Shaping a minibinder against hemerythrin

The starting design is a 75-residue minibinder that lays two helices against hemerythrin from Betaproteobacteria. The structures described here are predictions, and every gain or loss in binding is a computed judgment of the modelled interface, with nothing measured.

The target's sequence is MPTLTWSSALALSHPQMDATHQEFVDLLTAAENALVASHEAGLAAYEALVVHTIGHFGQEDRWMQATGYAADNCHTGQHQQVLMLMQEVTRLAREENDWGPLERVLPELGKWFEMHAQTMDAMLASHLEQVGYDPDSGFVGHPLNTSQPVSGCGGSGHSCGSEPAGHTAETAAA

The starting binder's sequence is PKIKVELLLKLLELQQQLFKALKKNPKNSKEIYEKMFEIEFSLFYKIRNPKDPDEIEKVIRKIFKKFFKFIKKIQ

Predicted starting complex, target first:
Amino acid sequence: MPTLTWSSALALSHPQMDATHQEFVDLLTAAENALVASHEAGLAAYEALVVHTIGHFGQEDRWMQATGYAADNCHTGQHQQVLMLMQEVTRLAREENDWGPLERVLPELGKWFEMHAQTMDAMLASHLEQVGYDPDSGFVGHPLNTSQPVSGCGGSGHSCGSEPAGHTAETAAA
Amino acid sequence: PKIKVELLLKLLELQQQLFKALKKNPKNSKEIYEKMFEIEFSLFYKIRNPKDPDEIEKVIRKIFKKFFKFIKKIQ
Repeated sequence: MPTLTWSSALALSHPQMDATHQEFVDLLTAAENALVASHEAGLAAYEALVVHTIGHFGQEDRWMQATGYAADNCHTGQHQQVLMLMQEVTRLAREENDWGPLERVLPELGKWFEMHAQTMDAMLASHLEQVGYDPDSGFVGHPLNTSQPVSGCGGSGHSCGSEPAGHTAETAAA
Repeated sequence: PKIKVELLLKLLELQQQLFKALKKNPKNSKEIYEKMFEIEFSLFYKIRNPKDPDEIEKVIRKIFKKFFKFIKKIQ
């Protein structure tokens, strides 16, 4: 019945991210179950998922910004794409009494989330570990050289700079 | 002025197909990630009037065309 069930395959060894991701899975299941009972119950549970997701993606976006990701990167872009869809589904159910999109979006979110978490969020978790980011204090133990922003798309693709390592033009700007 | 939700649902399905292609075609992972980025950038970087549903729909249709061309290329 549930599209997505929590398992160790989703764990990223990042306690805050893992806790938030477990909450997402639980809220998605709750919305799927509630929708079977009624449209109204399904929408209420789904809206709780939307509120959670806004905070969830916002936190990851802030972590990316604090630790050297490019401002416009593919990971943040997926967050924007998913939220656009989720908010339009809410509007259609609530304002236009159109429940078909809500019924269709829940399984698709589960499929998307599993793969997104195992790829893009896994890379973010690894990055946060590499730079020694402490989410409670905001401290970055090993800041990156900002001449090569992280792309967020999982590839070690093209670096933004062409300069060799060790030729950073460091400025005192702070 | 409202975006057709069916187009947004199909875009989510497109991203899922790209993730599936990533698992199935590890040798093409760099190109697949770049395609995901191109989809997102087209939606949020290249739209001049985000409240114009006709512009958004045209962008989405162009994305679908690029996706089918890309999949043919990596087969």

On the binder's first helix, V5, L8, L9 and L12 cover a stretch of target around L85, Q15 and Q16 hydrogen-bond to target Q78, Q81 and E108, and F19 rests by target M115 and H116. On its second helix, F37, E40, L43 and F44 follow the target from N73 to M84, while Y33 meets a target loop at C153 and G154. Each step makes one or two swaps in the incumbent, the best binder so far.

What happens when F19→D and L22→F are made together on the first helix? The result is expected to be a weaker binder. F19 lies against target Q78, M115, H116 and T119, whereas aspartate keeps only M115 and a hydrogen bond to Q78. The new F22 reaches target T119 and M123, more than leucine did. Losing the ring at 19 may outweigh that gain, though this step cannot separate the swaps.

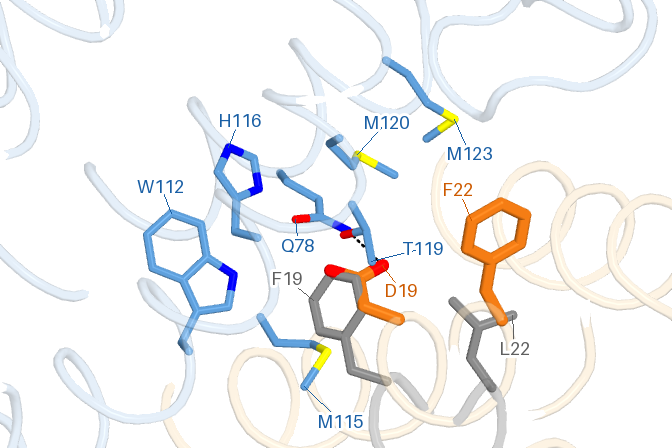
F19→D and L22→F near target Q78, M115, H116, T119 and M123, with old side chains in gray, new ones in orange and target residues in blue. Here and below, any dashes link polar atoms that lie close in one sampled model; a bond that most other predictions lack is treated as absent in the text.

How does Y33→V, on the second helix, fare? It is predicted to make a much weaker binder. Tyrosine reaches target C153 and G154, but valine finds no lasting partner, and the binder settles in a different position. The short side chain probably cannot span the gap to that loop.

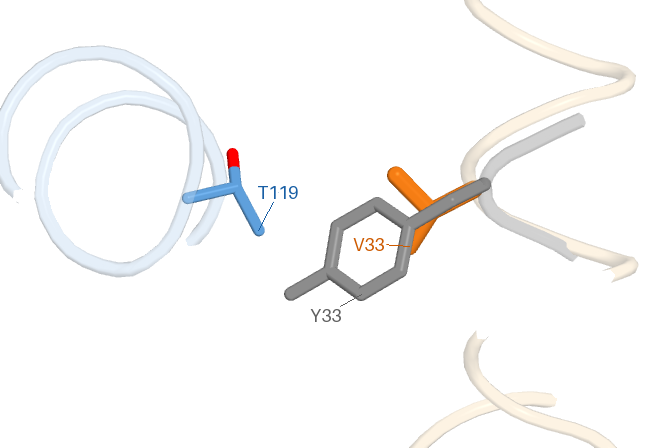
Y33→V near target T119, with the old binder superimposed on the new pose.

What does Q16→F do in the middle of the first helix? A stronger binder is expected, and it becomes the incumbent. Glutamine hydrogen-bonds to target E108 and leans on K111 and W112. Phenylalanine gives up those bonds and lies against target K111 and M115, whose long side chains offer nonpolar surface. The binder's E13 also no longer sits near the similarly negative target E108. Either change could help, and exposed hydrogen bonds are often worth little because water can replace them.

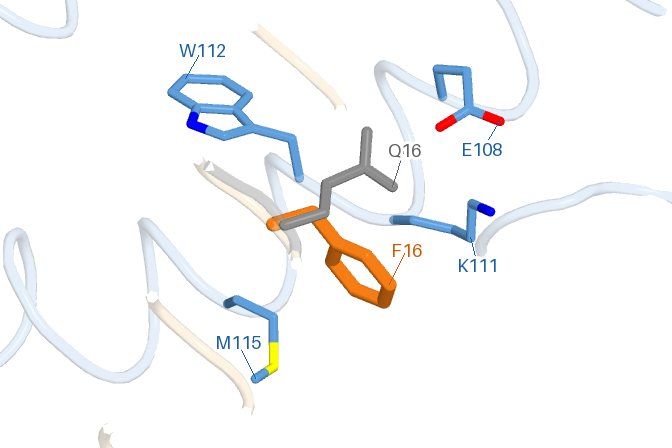
Q16→F among target E108, K111, W112 and M115.

And Q15→I, one position earlier? This too is expected to be a stronger binder, and the swap is kept. Glutamine's hydrogen bonds to target Q78 and Q81 give way to isoleucine's glancing contact with those residues and W112. Meanwhile the binder's F41 picks up target N73 and C74. The thinner contacts at 15 do not readily explain the gain, though burying a nonpolar group may cost less than burying an amide.

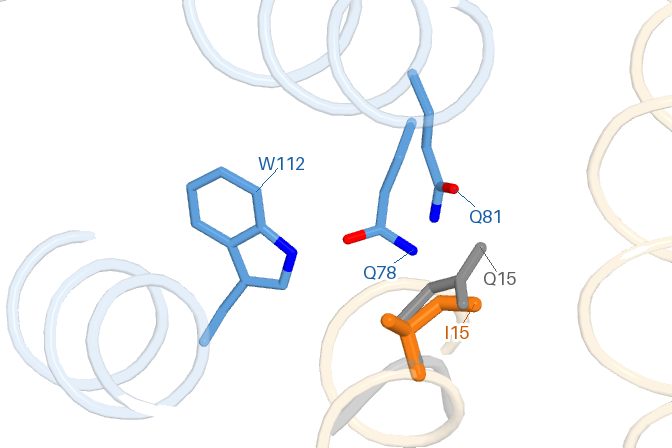
Q15→I beside target Q78, Q81 and W112.

What follows from reversing a first-helix charge with K20→E? The prediction is a far weaker binder. Lysine lies along target M115, which glutamate only grazes, and the binder's F41 loses target N73 and C74. Lysine's longer hydrocarbon stem may suit the methionine better, but these changes seem small for such a drop.

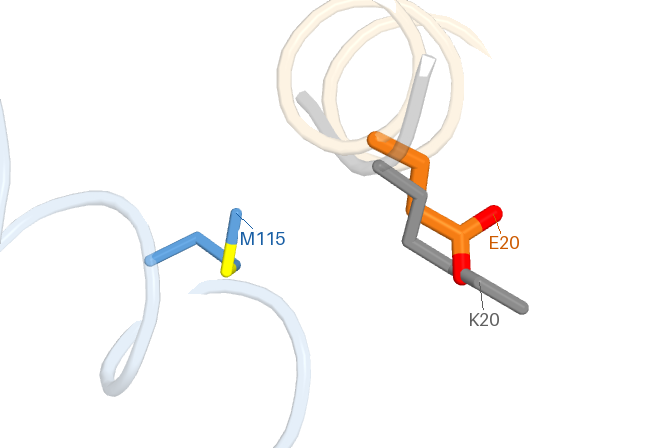
K20→E next to target M115.

What about one swap on each helix, L9→E with E40→Y? The pair is expected to give a much weaker binder, one that cannot be placed reliably on the target. In the incumbent, L9 nestles among target L85, R104 and V105, while E40 fits against G77 and Q78 and hydrogen-bonds to the latter's backbone. A charge in the first site or a bulky ring in the second could each be responsible.

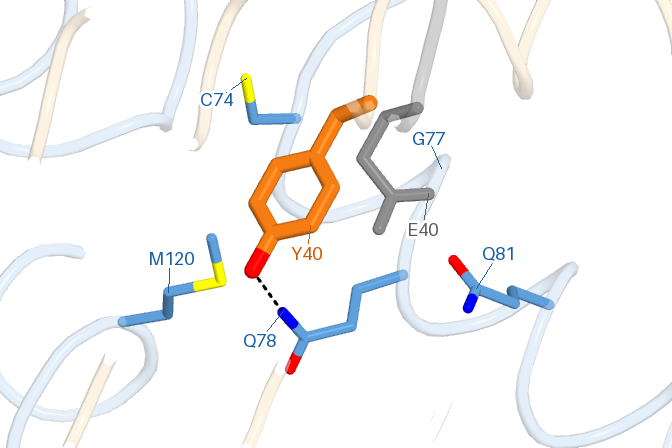
E40→Y near target C74, G77, Q78 and Q81.

How does E40→V do by itself? Again a far weaker binder is expected, and its placement is too uncertain for new contacts to be read. Valine is shorter, cannot hydrogen-bond through its side chain and is less at home in a helix. Any of these could matter beside target G77 and Q78, and this time the loss belongs to position 40 alone.

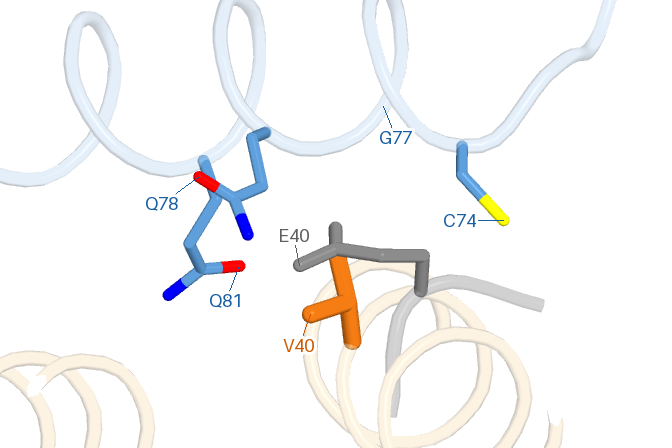
E40→V near target C74, G77, Q78 and Q81.

Where does L12→Y, on the first helix, lead? It leads to what is predicted to be a much weaker binder. Leucine fits among target L85, E108, L109 and W112. Tyrosine keeps W112 but turns toward Q78 and V82 and hydrogen-bonds to Q81. The binder moves, its F16 leaving target M115 and its F19 leaving Q78 and H116. The ring seems too large for leucine's place, so its new contacts come at its neighbors' expense.

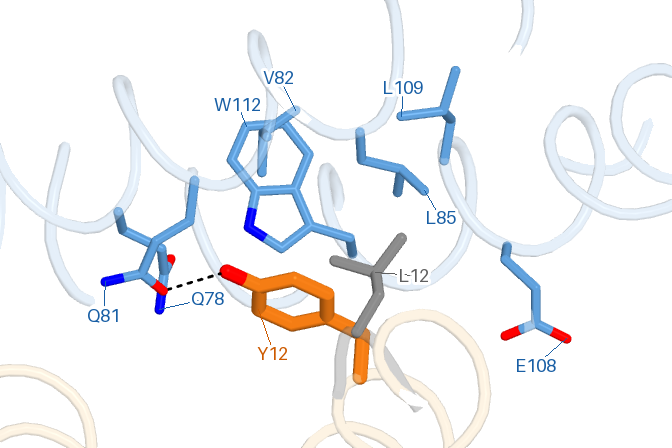
L12→Y among target Q81, V82, L85, L109 and W112.

What is the effect of removing just a hydroxyl, with Y33→F? The modelled result is a far weaker binder. Phenylalanine still meets target C153 and G154, although the binder's F41 slips off target N73 and C74. The contacts at 33 leave the loss unexplained. Taken with the valine result, it suggests that the hydroxyl matters as well as the reach.

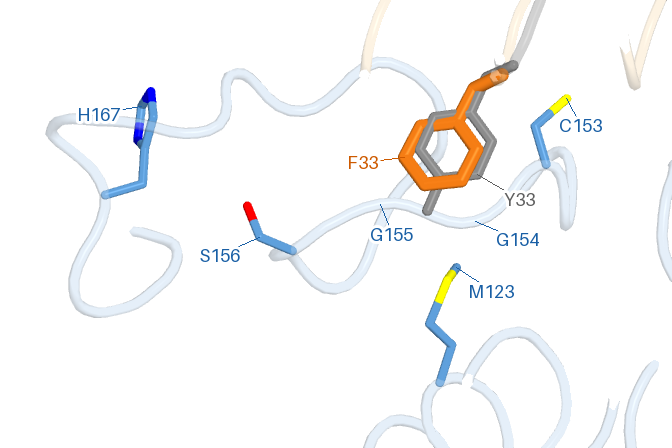
Y33→F by target M123, C153 and G154.

What comes of pairing L8→Q with F16→I on the first helix? The design is expected to be a stronger binder, and both swaps enter the incumbent. Where L8 touched target L85, glutamine adds M84 and a hydrogen bond to the L85 backbone. Isoleucine at 16 retains target K111 and M115 and also meets E108 and W112. Both appear to fit more fully, so neither can take sole credit. The binder's E13 is back near target E108, which suggests that this repulsion is tolerable.

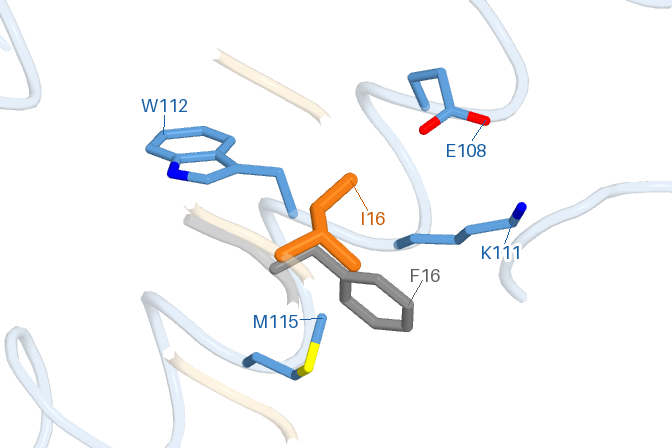
F16→I among target E108, K111, W112 and M115.

How does this incumbent respond to F19→D with E40→L? It is expected to become a much weaker binder. F19 by now touches target Q78, W112, M115, H116, T119 and M120, and aspartate retains only M115. Leucine at 40 merely brushes target Q78 and Q81, losing G77, and the binder changes position. Each helix loses some hold, so the blame cannot be apportioned.

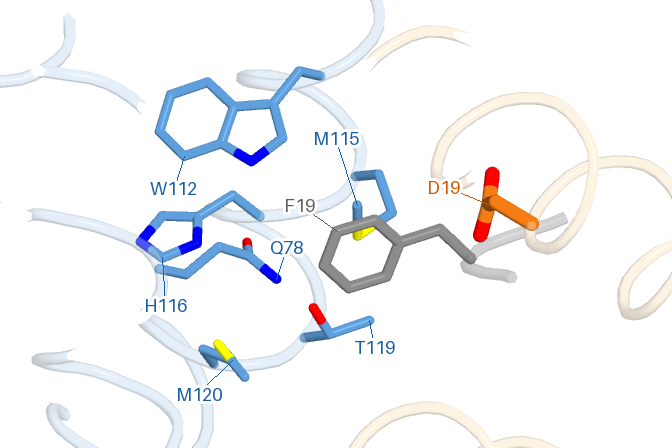
F19→D with target Q78, W112, M115, H116, T119 and M120.

What does K23→L bring, late in the first helix? A far weaker binder is predicted. Lysine only skims target Q118, while leucine settles against M115. Elsewhere the binder's I16 loses target K111 and its Y33 loses G154, though its E6 gains a salt bridge to target R104. These mixed changes give no clear cause, and they show that an added nonpolar contact need not improve a design.

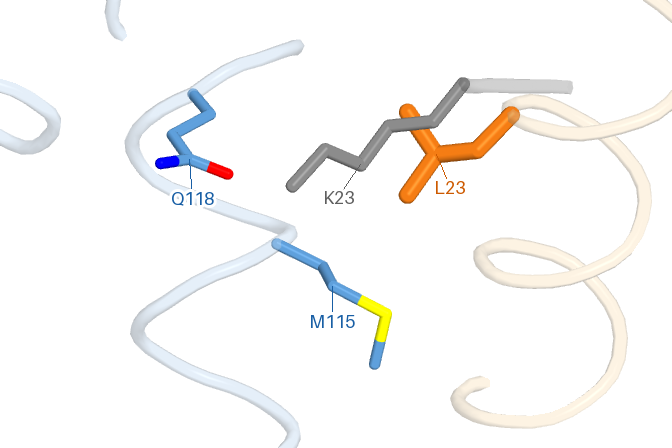
K23→L near target M115 and Q118.

What does F19→D do with no accompanying swap? Alone, it is enough to give what is expected to be a much weaker binder. The ring's broad contact, including target W112, H116 and M120, again shrinks to M115. A small charged group probably leaves this largely nonpolar patch uncovered and is costly to draw out of water. That reading fits every design carrying D19.

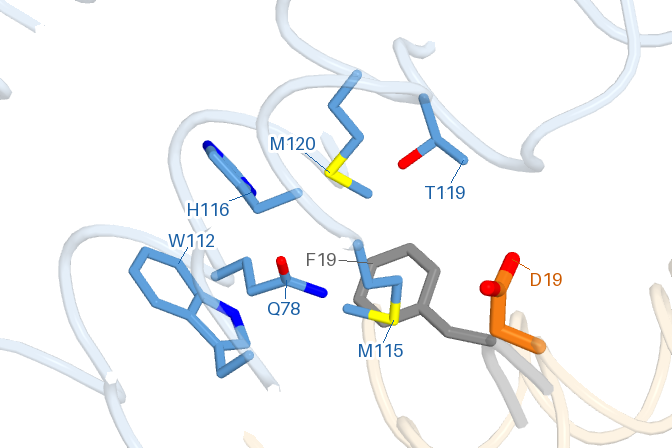
F19→D, made alone, with target Q78, W112, M115, H116, T119 and M120.

What if K27→S, in a binder loop, accompanies E40→L? The combination is predicted to be a far weaker binder. Neither lysine nor serine at 27 stays in touch with the target. Leucine at 40 lets go of target G77 and Q78, the binder repositions, and its I16 loses target M115. Position 40 is the likelier cause, given the valine result, though an effect on the loop cannot be excluded.

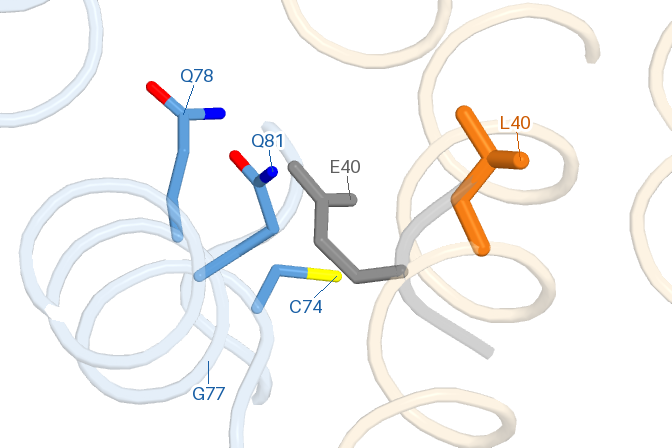
E40→L near target C74, G77, Q78 and Q81.

How does V5→A play out at the start of the first helix? The outcome is expected to be a weaker binder. Valine touches target E88, L92 and P101, while alanine reaches only P101, and the binder's nearby I3 and Q8 come away from target M84. Valine's branches probably fill space that anchors this end.

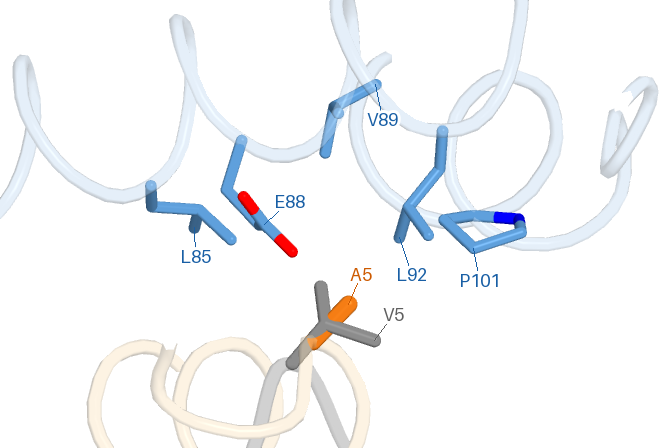
V5→A by target E88, L92 and P101.

What does adding a hydroxyl with F44→Y do on the second helix? It is expected to leave a much weaker binder. Phenylalanine lies across target Q80, Q81 and M84. Tyrosine keeps Q80 and hydrogen-bonds to D72 but abandons Q81 and M84, and the binder's F37 loses target N73. The hydroxyl seems to draw the ring out of a better seat.

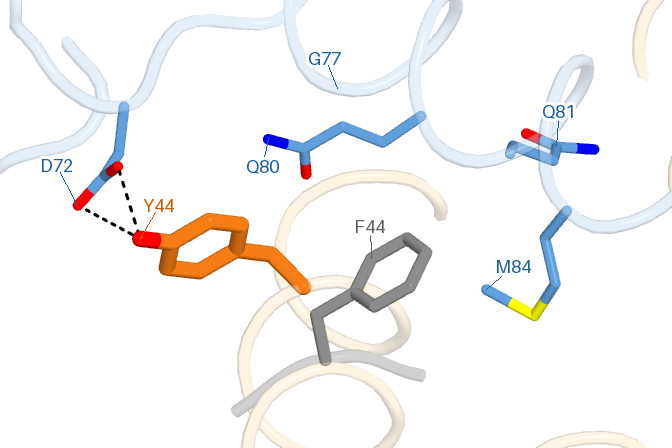
F44→Y among target D72, Q80, Q81 and M84.

The best design overall differs from the start by L8→Q, Q15→I and Q16→I. It has a confidently modelled interface and is expected to be a much stronger binder than the starting design.

Its sequence is PKIKVELQLKLLELIIQLFKALKKNPKNSKEIYEKMFEIEFSLFYKIRNPKDPDEIEKVIRKIFKKFFKFIKKIQ

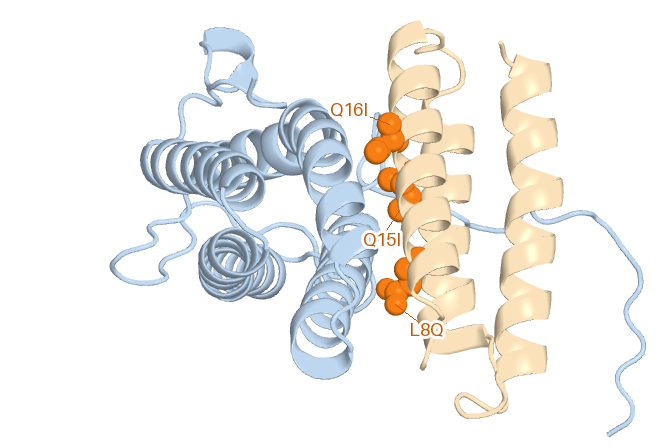
The final complex, with the target in pale blue, the binder in pale orange and the side chains that differ from the start as orange spheres.

For this target, the predictions favor a first helix with closely fitting nonpolar side chains: valine at binder position 5 by target L92 and P101, leucine at 12 between target L85 and W112, and phenylalanine at 19 over target M115, H116 and M120. They prefer isoleucine to glutamine at 15, and a nonpolar residue at 16 against target K111 and M115. Glutamine at 8 and isoleucine at 16 are supported as a pair, and leucine at 9 is retained without a separate test. The lysines at 20 and 23 are best left in place, for reasons that remain unclear.

On the second helix, the predictions favor tyrosine at 33 by target C153 and G154, glutamate at 40 against target G77 and Q78, and phenylalanine at 44 across target Q81 and M84. They count against shrinking 5 or 33, enlarging 12, putting aspartate at 19, making 40 nonpolar, and removing the hydroxyl at 33 or adding one at 44. A new hydrogen bond is not expected to pay when it displaces a side chain that already fits.